Designing a minibinder against TusB

The starting design is a helical minibinder of 75 residues, aimed at the protein TusB from Buchnera aphidicola. Every structure here, and every gain or loss in binding, is a computed estimate rather than a measurement.

Target sequence: MLHILMRSPFEINMILLIDLLRSNDDVVVLQDSVILSVNDNIFLKKLLSIPIVLYAIKQDVYARGIQKIISYKVNVIDYVQFVYLTKKHKKQMSW

Starting binder sequence: SLAEAIAGLEQARRDVRNGESIERTIARLRDVRDALERFIDRSFVRTYSSLLERARSPTDLLELIEMSLRRARAA

Modelled complex:
């Protein structure tokens, strides 16, 4: 399943998301959710404890001024790569 | 100075960990924002302001503080 996060991490039920994540899920963060990609974010450590891949949209990272502090464990991607992710998974969930 | 902004963030972190009121910590973090905008790009300062407005818990404040320390130390 692809999990698509767009809202601020202050507004997402992160505990529920972490409980729903399974192996072979992917998580992509867009818009305000890109803040989850910052090194030392408390939810980032919990997300990456699950065998998933975390992606962040480059445009939204740069628009928020966090490009210098993104964790090396997060894959920064463009919109072409994002479209590929949406086609890779049969099911998608938005948060 | 940027050092003063970093010190303010570190003090705010201690205050949250010591159980200081959310409202007082938000007020301190507004003062830190004014110092940050002298040295940090406007796009980050807008992100800081947006998150500060939405912060409702000590956890929210700690996340904002830790992110801002990382950004300020990378400047």
């Amino acid at each position: 399943m692809l999990h698509i996060l767009m809202r601020s991490p202050f507004e997402i039920n992160m505990i529920l998301l972490i409980d729903l994540l399974r192996s072979n899920d992917d998580v992509v963060v867009l818009q305000d959710s890109v803040i989850l990609s910052v090194n030392d974010n408390i939810f980032l450590k919990k997300l990456l404890s699950i065998p998933i891949v975390l992606y962040a949209i480059k445009q939204d990272v740069y628009a928020r001024g966090i490009q210098k502090i993104i964790s090396y464990k997060v894959n920064v991607i463009d919109y072409v790569q994002f479209v590929y992710l949406t086609k890779k998974h049969k099911k998608q969930m938005s948060w | 100075s940027l050092a003063e902004a970093i010190a303010g963030l570190e003090q705010a972190r201690r205050d949250v960990r010591n159980g200081e009121s959310i409202e007082r910590t938000i007020a301190r973090l507004r003062d830190v924002r004014d110092a940050l905008e002298r040295f940090i790009d406007r796009s980050f300062v807008r992100t800081y302001s947006s998150l500060l407005e939405r912060a409702r818990s000590p956890t929210d404040l700690l996340e904002l503080i830790e992110m801002s320390l990382r950004r300020a130390r990378a400047a």

The binder meets TusB with its third and fourth helices. On helix 3, F44 rests against target I66, T47 touches target I35 and hydrogen-bonds to the backbone of target R64, L51 covers target F10 and I35, and R54 forms salt bridges with target E11 and D32. On helix 4, D60 lies against target F10, E63 against target N41 and I42, and M67 against target V38. Binder R70 pairs with target D40, while binder R71 sits near the like-charged target K68.

Each variant carries substitutions in the binder and is compared with the working design, the best one so far.

Q: Is D60V+A74W positive, negative or null for predicted affinity?

A: Negative, most likely. Binder D60 lies against target F10, while A74 only grazes target K68 and I69. The variant removes a charge and adds a bulky ring at the edge of the site. It has no reliable bound model, so neither substitution can be singled out.

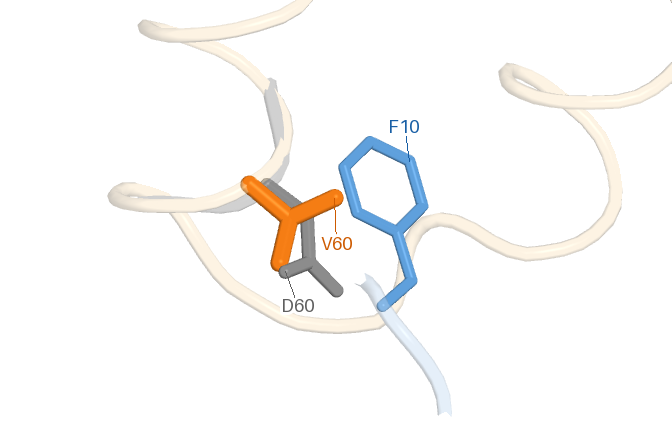
D60V near target F10, overlaid on the earlier pose, with the old side chain gray, the new one orange and target residues blue. In every panel, a dashed line is a polar contact in that particular model; a bond that most other predictions lack is treated as absent in the text.

Q: Is A55S+A74F a predicted improvement over the working design?

A: No, it is a step backward. Binder A55, in a loop, brushes target F10 and becomes more polar, while position 74 again gains a ring. The binding pose is uncertain, and the faint original contacts do not explain the loss.

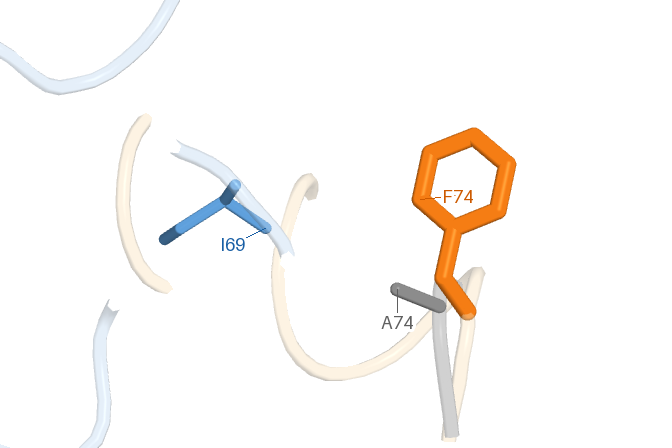
A74F near target I69, overlaid on the earlier pose.

Q: Is F44L+E63L expected to bind more strongly or more weakly?

A: More weakly. Leucine offers less surface than binder F44 presents to target I66, and its side chain cannot make the hydrogen bond from binder E63 to the backbone of target I42. Either could matter, but the complex is too uncertain to tell.

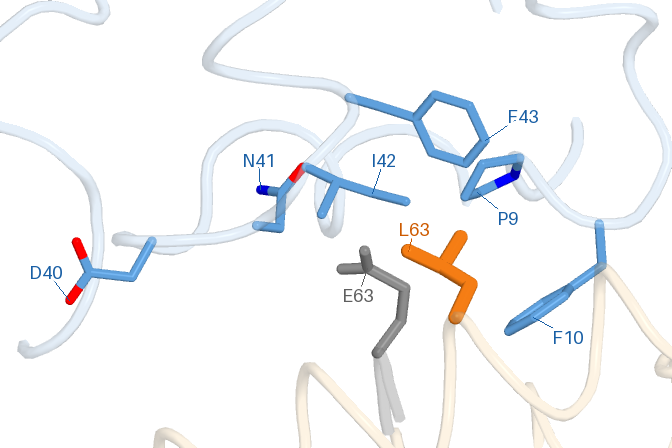
E63L with target P9, F10, D40, N41, I42 and F43.

Q: Should I prioritize R46W+T47E when choosing binders to make?

A: No, predicted binding falls. Binder R46 scarcely reaches target A63, but T47 hydrogen-bonds to the backbone of target R64. Glutamate lacks threonine's hydroxyl and brings charge near the nonpolar target I35, a plausible cost, though no dependable pose emerges.

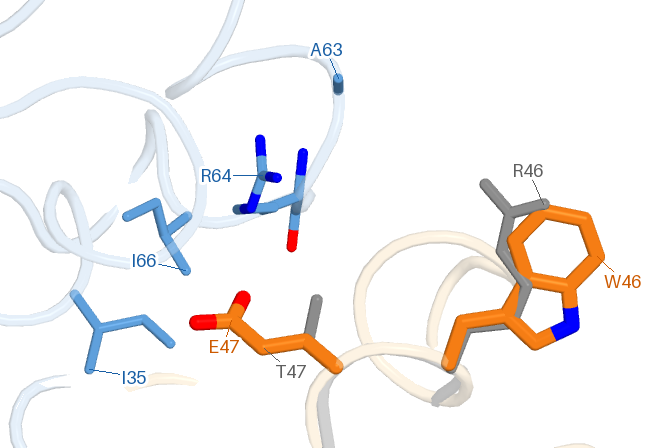
R46W+T47E with target I35, A63, R64 and I66, overlaid on the earlier pose.

Q: How does D60E+E63P rate for predicted affinity?

A: Negative, most likely. Binder position 60 keeps its charge but lengthens beside target F10. Proline removes the glutamate that meets target N41 and I42, and may distort helix 4. Where this variant would sit is unclear.

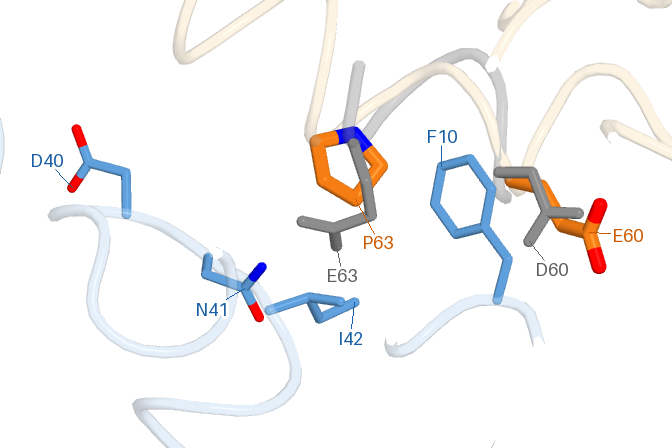
D60E+E63P with target F10, D40, N41 and I42, overlaid on the earlier pose.

Q: Does F44L+R70K improve on the working design's modelled binding?

A: No, it falls behind. Lysine keeps the positive charge that binder R70 offers target D40, while leucine again removes the ring beside target I66. Both look conservative, yet the pair yields no trustworthy pose.

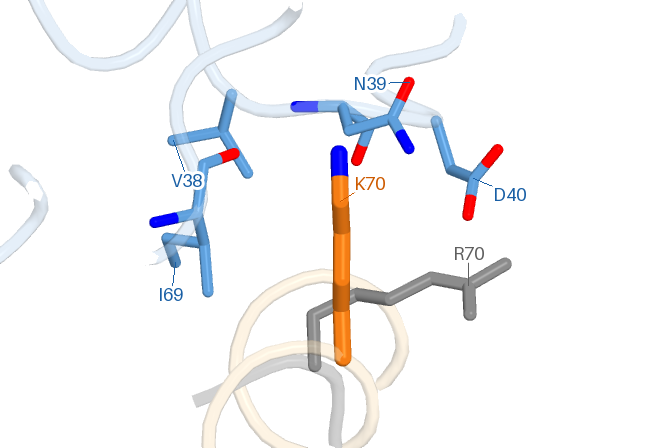
R70K with target V38, N39, D40 and I69, overlaid on the earlier pose.

Q: Which word fits the predicted binding of L51F+D60G, stronger or weaker?

A: Weaker. Both binder positions touch target F10, and one grows while the other loses its side chain. Glycine may also loosen helix 4, but without a settled pose this remains conjecture.

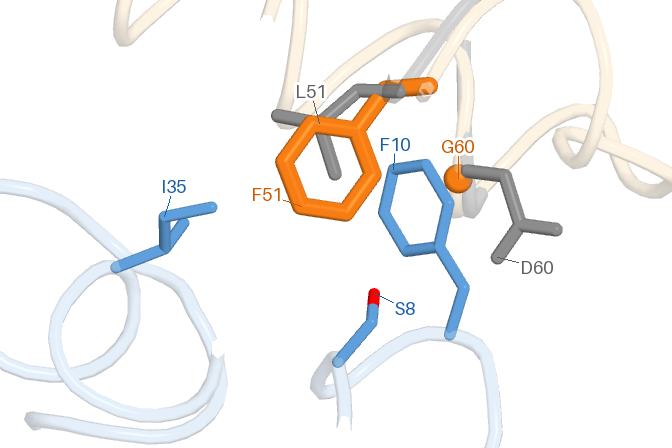
L51F+D60G with target S8, F10 and I35, overlaid on the earlier pose.

Q: Does R54K+R70V deserve priority?

A: Yes, predicted binding rises sharply. Binder K54 keeps the salt bridges to target E11 and D32 and now also packs against E11. Binder V70 gives up the salt bridge to target D40 and lies against target N39 and I69.

Elsewhere, binder T47 settles against target R64 and binder A55 against target F10. Binder E63 reaches target P9 but loses its hydrogen bond to target I42. Shorter side chains may let the helices seat better, though the credit cannot be divided. Both substitutions enter the working design.

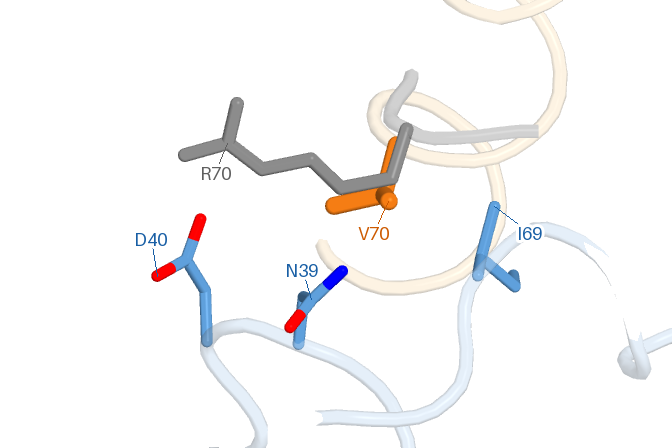
R70V with target N39, D40 and I69.

Q: Is F44L+L51R positive, negative or null for computed affinity?

A: Strongly negative. Binder F44 now covers target G65 and I66, and L51 sits on target F10 and I35. Shrinking the first and charging the second probably disrupts nonpolar packing, and no credible complex is found.

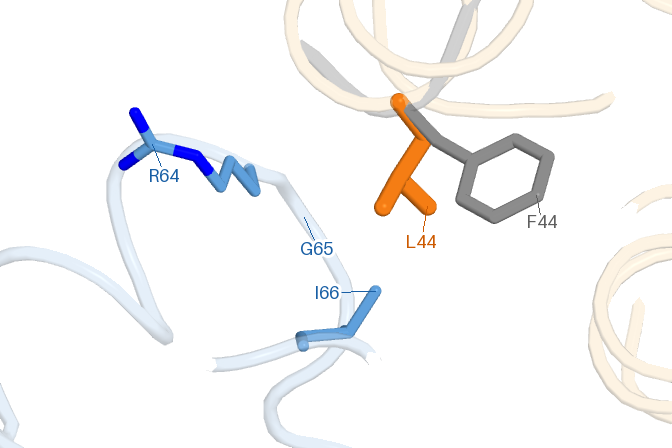
F44L with target R64, G65 and I66, overlaid on the earlier pose.

Q: Is L51F+M67F a modelled improvement over the working design?

A: No, it is a step down. Binder F51 keeps target F10 and I35 and adds S8 and D32, while binder F67 touches target I35 and V38, as methionine does. Binder K54 gains contact with target F10 but loses its salt bridge to target E11. That loss may outweigh the extra packing, including new contacts from binder E66 to target I42 and binder V70 to target V38.

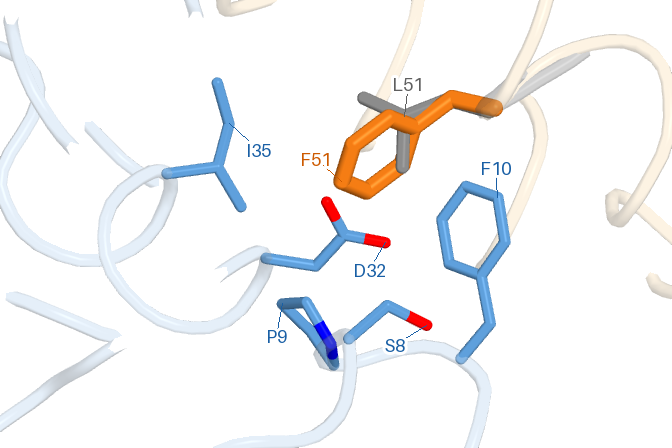
L51F with target S8, P9, F10, D32 and I35.

Q: Is the expected binding of D60Y+M67R stronger or weaker?

A: Much weaker. Tyrosine adds bulk beside target F10, and arginine puts a charge where binder M67 meets target I35 and V38. Burying charge there would be costly, although the pose is too doubtful to confirm that cause.

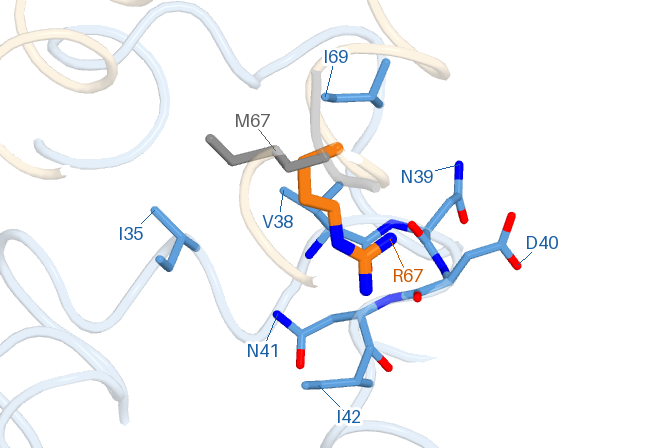
M67R with target I35, V38, N39, D40, N41, I42 and I69, overlaid on the earlier pose.

Q: Should E63F+E66Q be near the front of the queue for making?

A: Yes, predicted binding rises. Binder E63 lies among target P9, F10, I42 and F43, largely nonpolar company for a carboxylate. Phenylalanine keeps those neighbors and adds target I35, L36 and N41, apparently filling a hydrophobic pocket.

Binder E66 has no stable partner, whereas Q66 hydrogen-bonds to the backbone of target D40 and removes a negative charge near that acidic residue. Either change could contribute, and both join the working design.

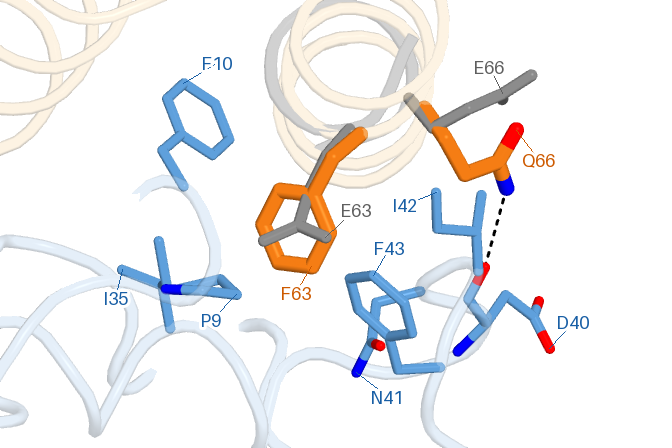
E63F+E66Q with target P9, F10, I35, D40, N41, I42 and F43.

Q: How would you rate D60W+F63M for predicted affinity?

A: Strongly negative. Binder M63 retains target P9, I35, N41 and F43 but loses F10, L36 and I42, suggesting a less well filled pocket. Binder W60 still touches target F10, while binder A55 no longer does. Added packing between binder Q66 and target D40 does not compensate.

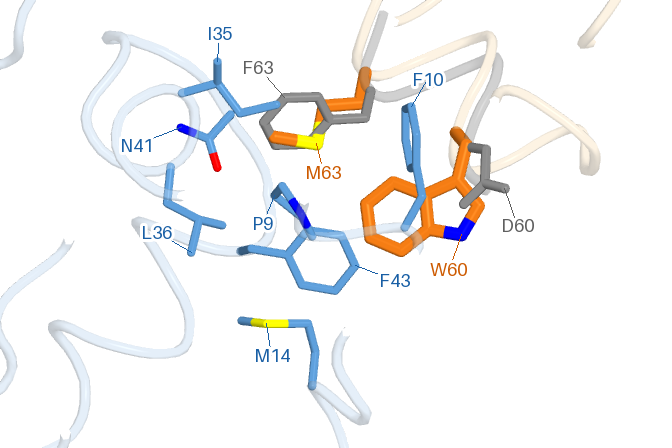
D60W+F63M with target P9, F10, M14, I35, L36, N41 and F43.

Q: Is D60V+L62I predicted to improve on the working design?

A: No, it is a large step backward. Binder V60 still meets target F10, and position 62 loses only a glancing touch on target I42. Farther away, binder T47, K54 and A55 stop packing against target R64, E11 and F10, respectively. Both new side chains branch near the backbone, which helices tend to disfavor, so the binder may have shifted.

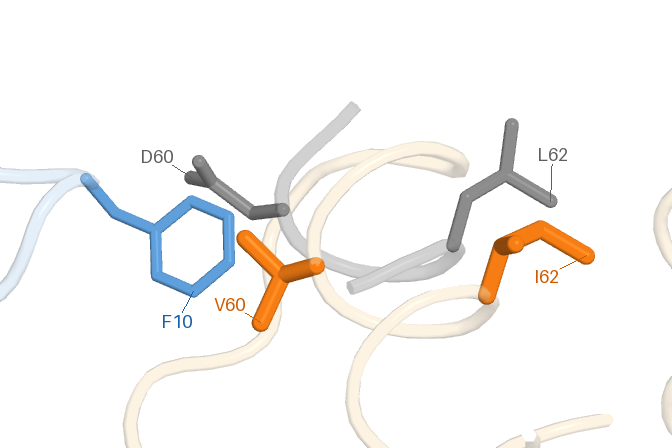
D60V+L62I with target F10.

Q: Stronger or weaker: what is predicted for F63L+M67Y?

A: Much weaker. Leucine is smaller than the binder ring lodged between target P9, F10 and F43, while tyrosine brings a rigid ring and a hydroxyl toward target I35 and V38. An underfilled pocket beside a crowded patch is plausible, but the binder's placement is unresolved.

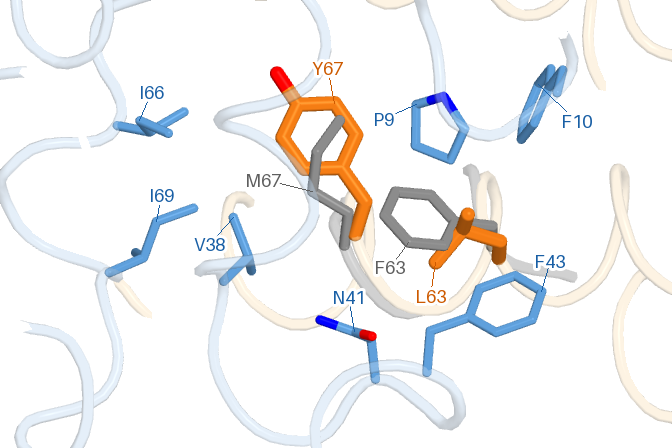
F63L+M67Y with target P9, F10, V38, N41, F43, I66 and I69.

Q: Should I prioritize F44I+K54G?

A: No, expected binding drops steeply. Isoleucine replaces the binder's ring on target G65 and I66, and glycine cannot form salt bridges with target E11 and D32. Helix 3 probably loses its hold at both ends, and no convincing pose remains.

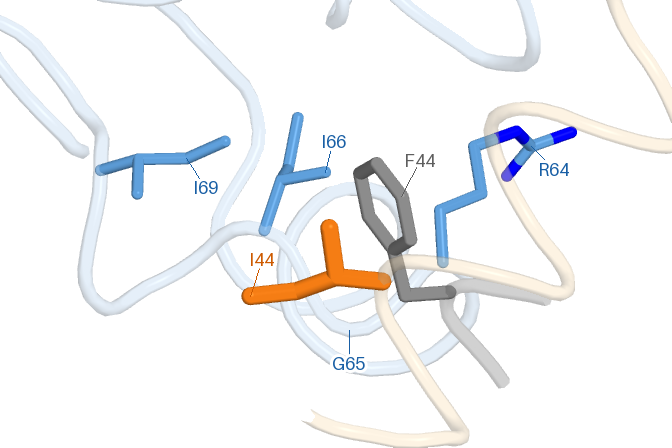
F44I with target R64, G65, I66 and I69.

Q: Is K54M+F63M positive, negative or null for modelled affinity?

A: Strongly negative. Methionine approximates the length of binder K54 but offers no charge to target E11 and D32, and at binder position 63 it again replaces the pocket-filling ring. Both losses could matter, though the bound arrangement is unreliable.

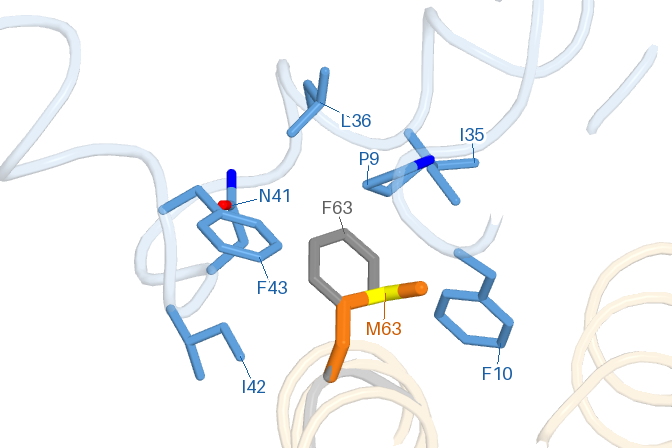
F63M with target P9, F10, I35, L36, N41, I42 and F43, overlaid on the earlier pose.

Q: Does T47D+L51F improve predicted binding over the working design?

A: No, it falls far behind. Aspartate might seem suited to target R64, but binder T47 hydrogen-bonds to that residue's backbone, probably through a hydroxyl that aspartate lacks. Binder F51 again adds bulk over target F10 and I35. With the pose uncertain, the effects cannot be separated.

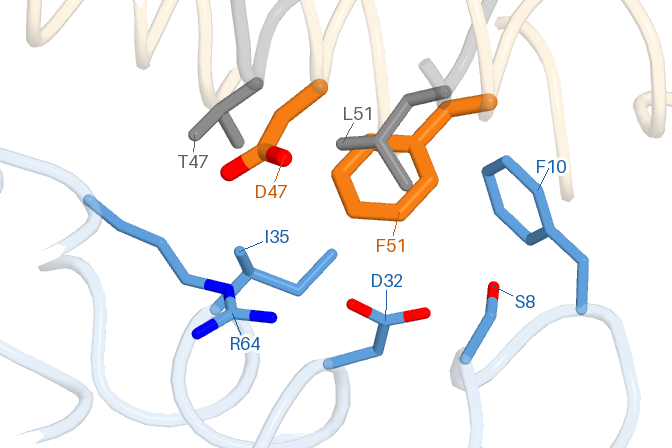
T47D+L51F with target S8, F10, D32, I35 and R64.

The best design overall carries R54K+E63F+E66Q+R70V. It is predicted to bind far better than the starting design, and its interface is modelled with confidence.

Final binder sequence: SLAEAIAGLEQARRDVRNGESIERTIARLRDVRDALERFIDRSFVRTYSSLLEKARSPTDLLFLIQMSLVRARAA

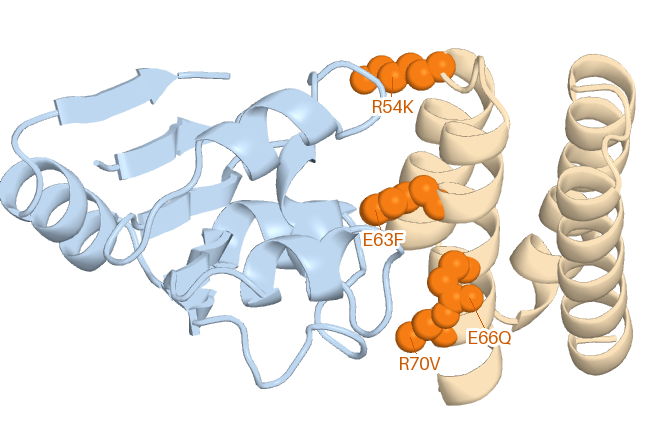
The final complex, with the target pale blue, the binder pale orange and side chains that differ from the start as orange spheres.

For this target, the predictions favor a nonpolar core with well-placed polar contacts around it. Binder position 63 appears to want an aromatic ring among target P9, F10, I35, L36, I42 and F43. Flexible, medium-sized hydrophobic side chains suit binder 51, over target F10 and I35, and binder 67, over target I35 and V38. Phenylalanine is favored at binder 44 against target G65 and I66, and a compact valine at binder 70 against target I69.

Around that core, the predictions favor lysine at binder 54 for target E11 and D32, threonine at binder 47 for the backbone of target R64, and glutamine at binder 66 for the backbone of target D40. Binder A55 and D60 are best kept beside target F10, although the contacts do not explain the preference for aspartate.

The predictions discourage rings or arginine at binder 51 and 67, acids at 47, smaller side chains at 44 and 63, loss of charge at 54, and large aromatics at 74. Because every variant changes a pair of residues, each single-position preference remains an inference.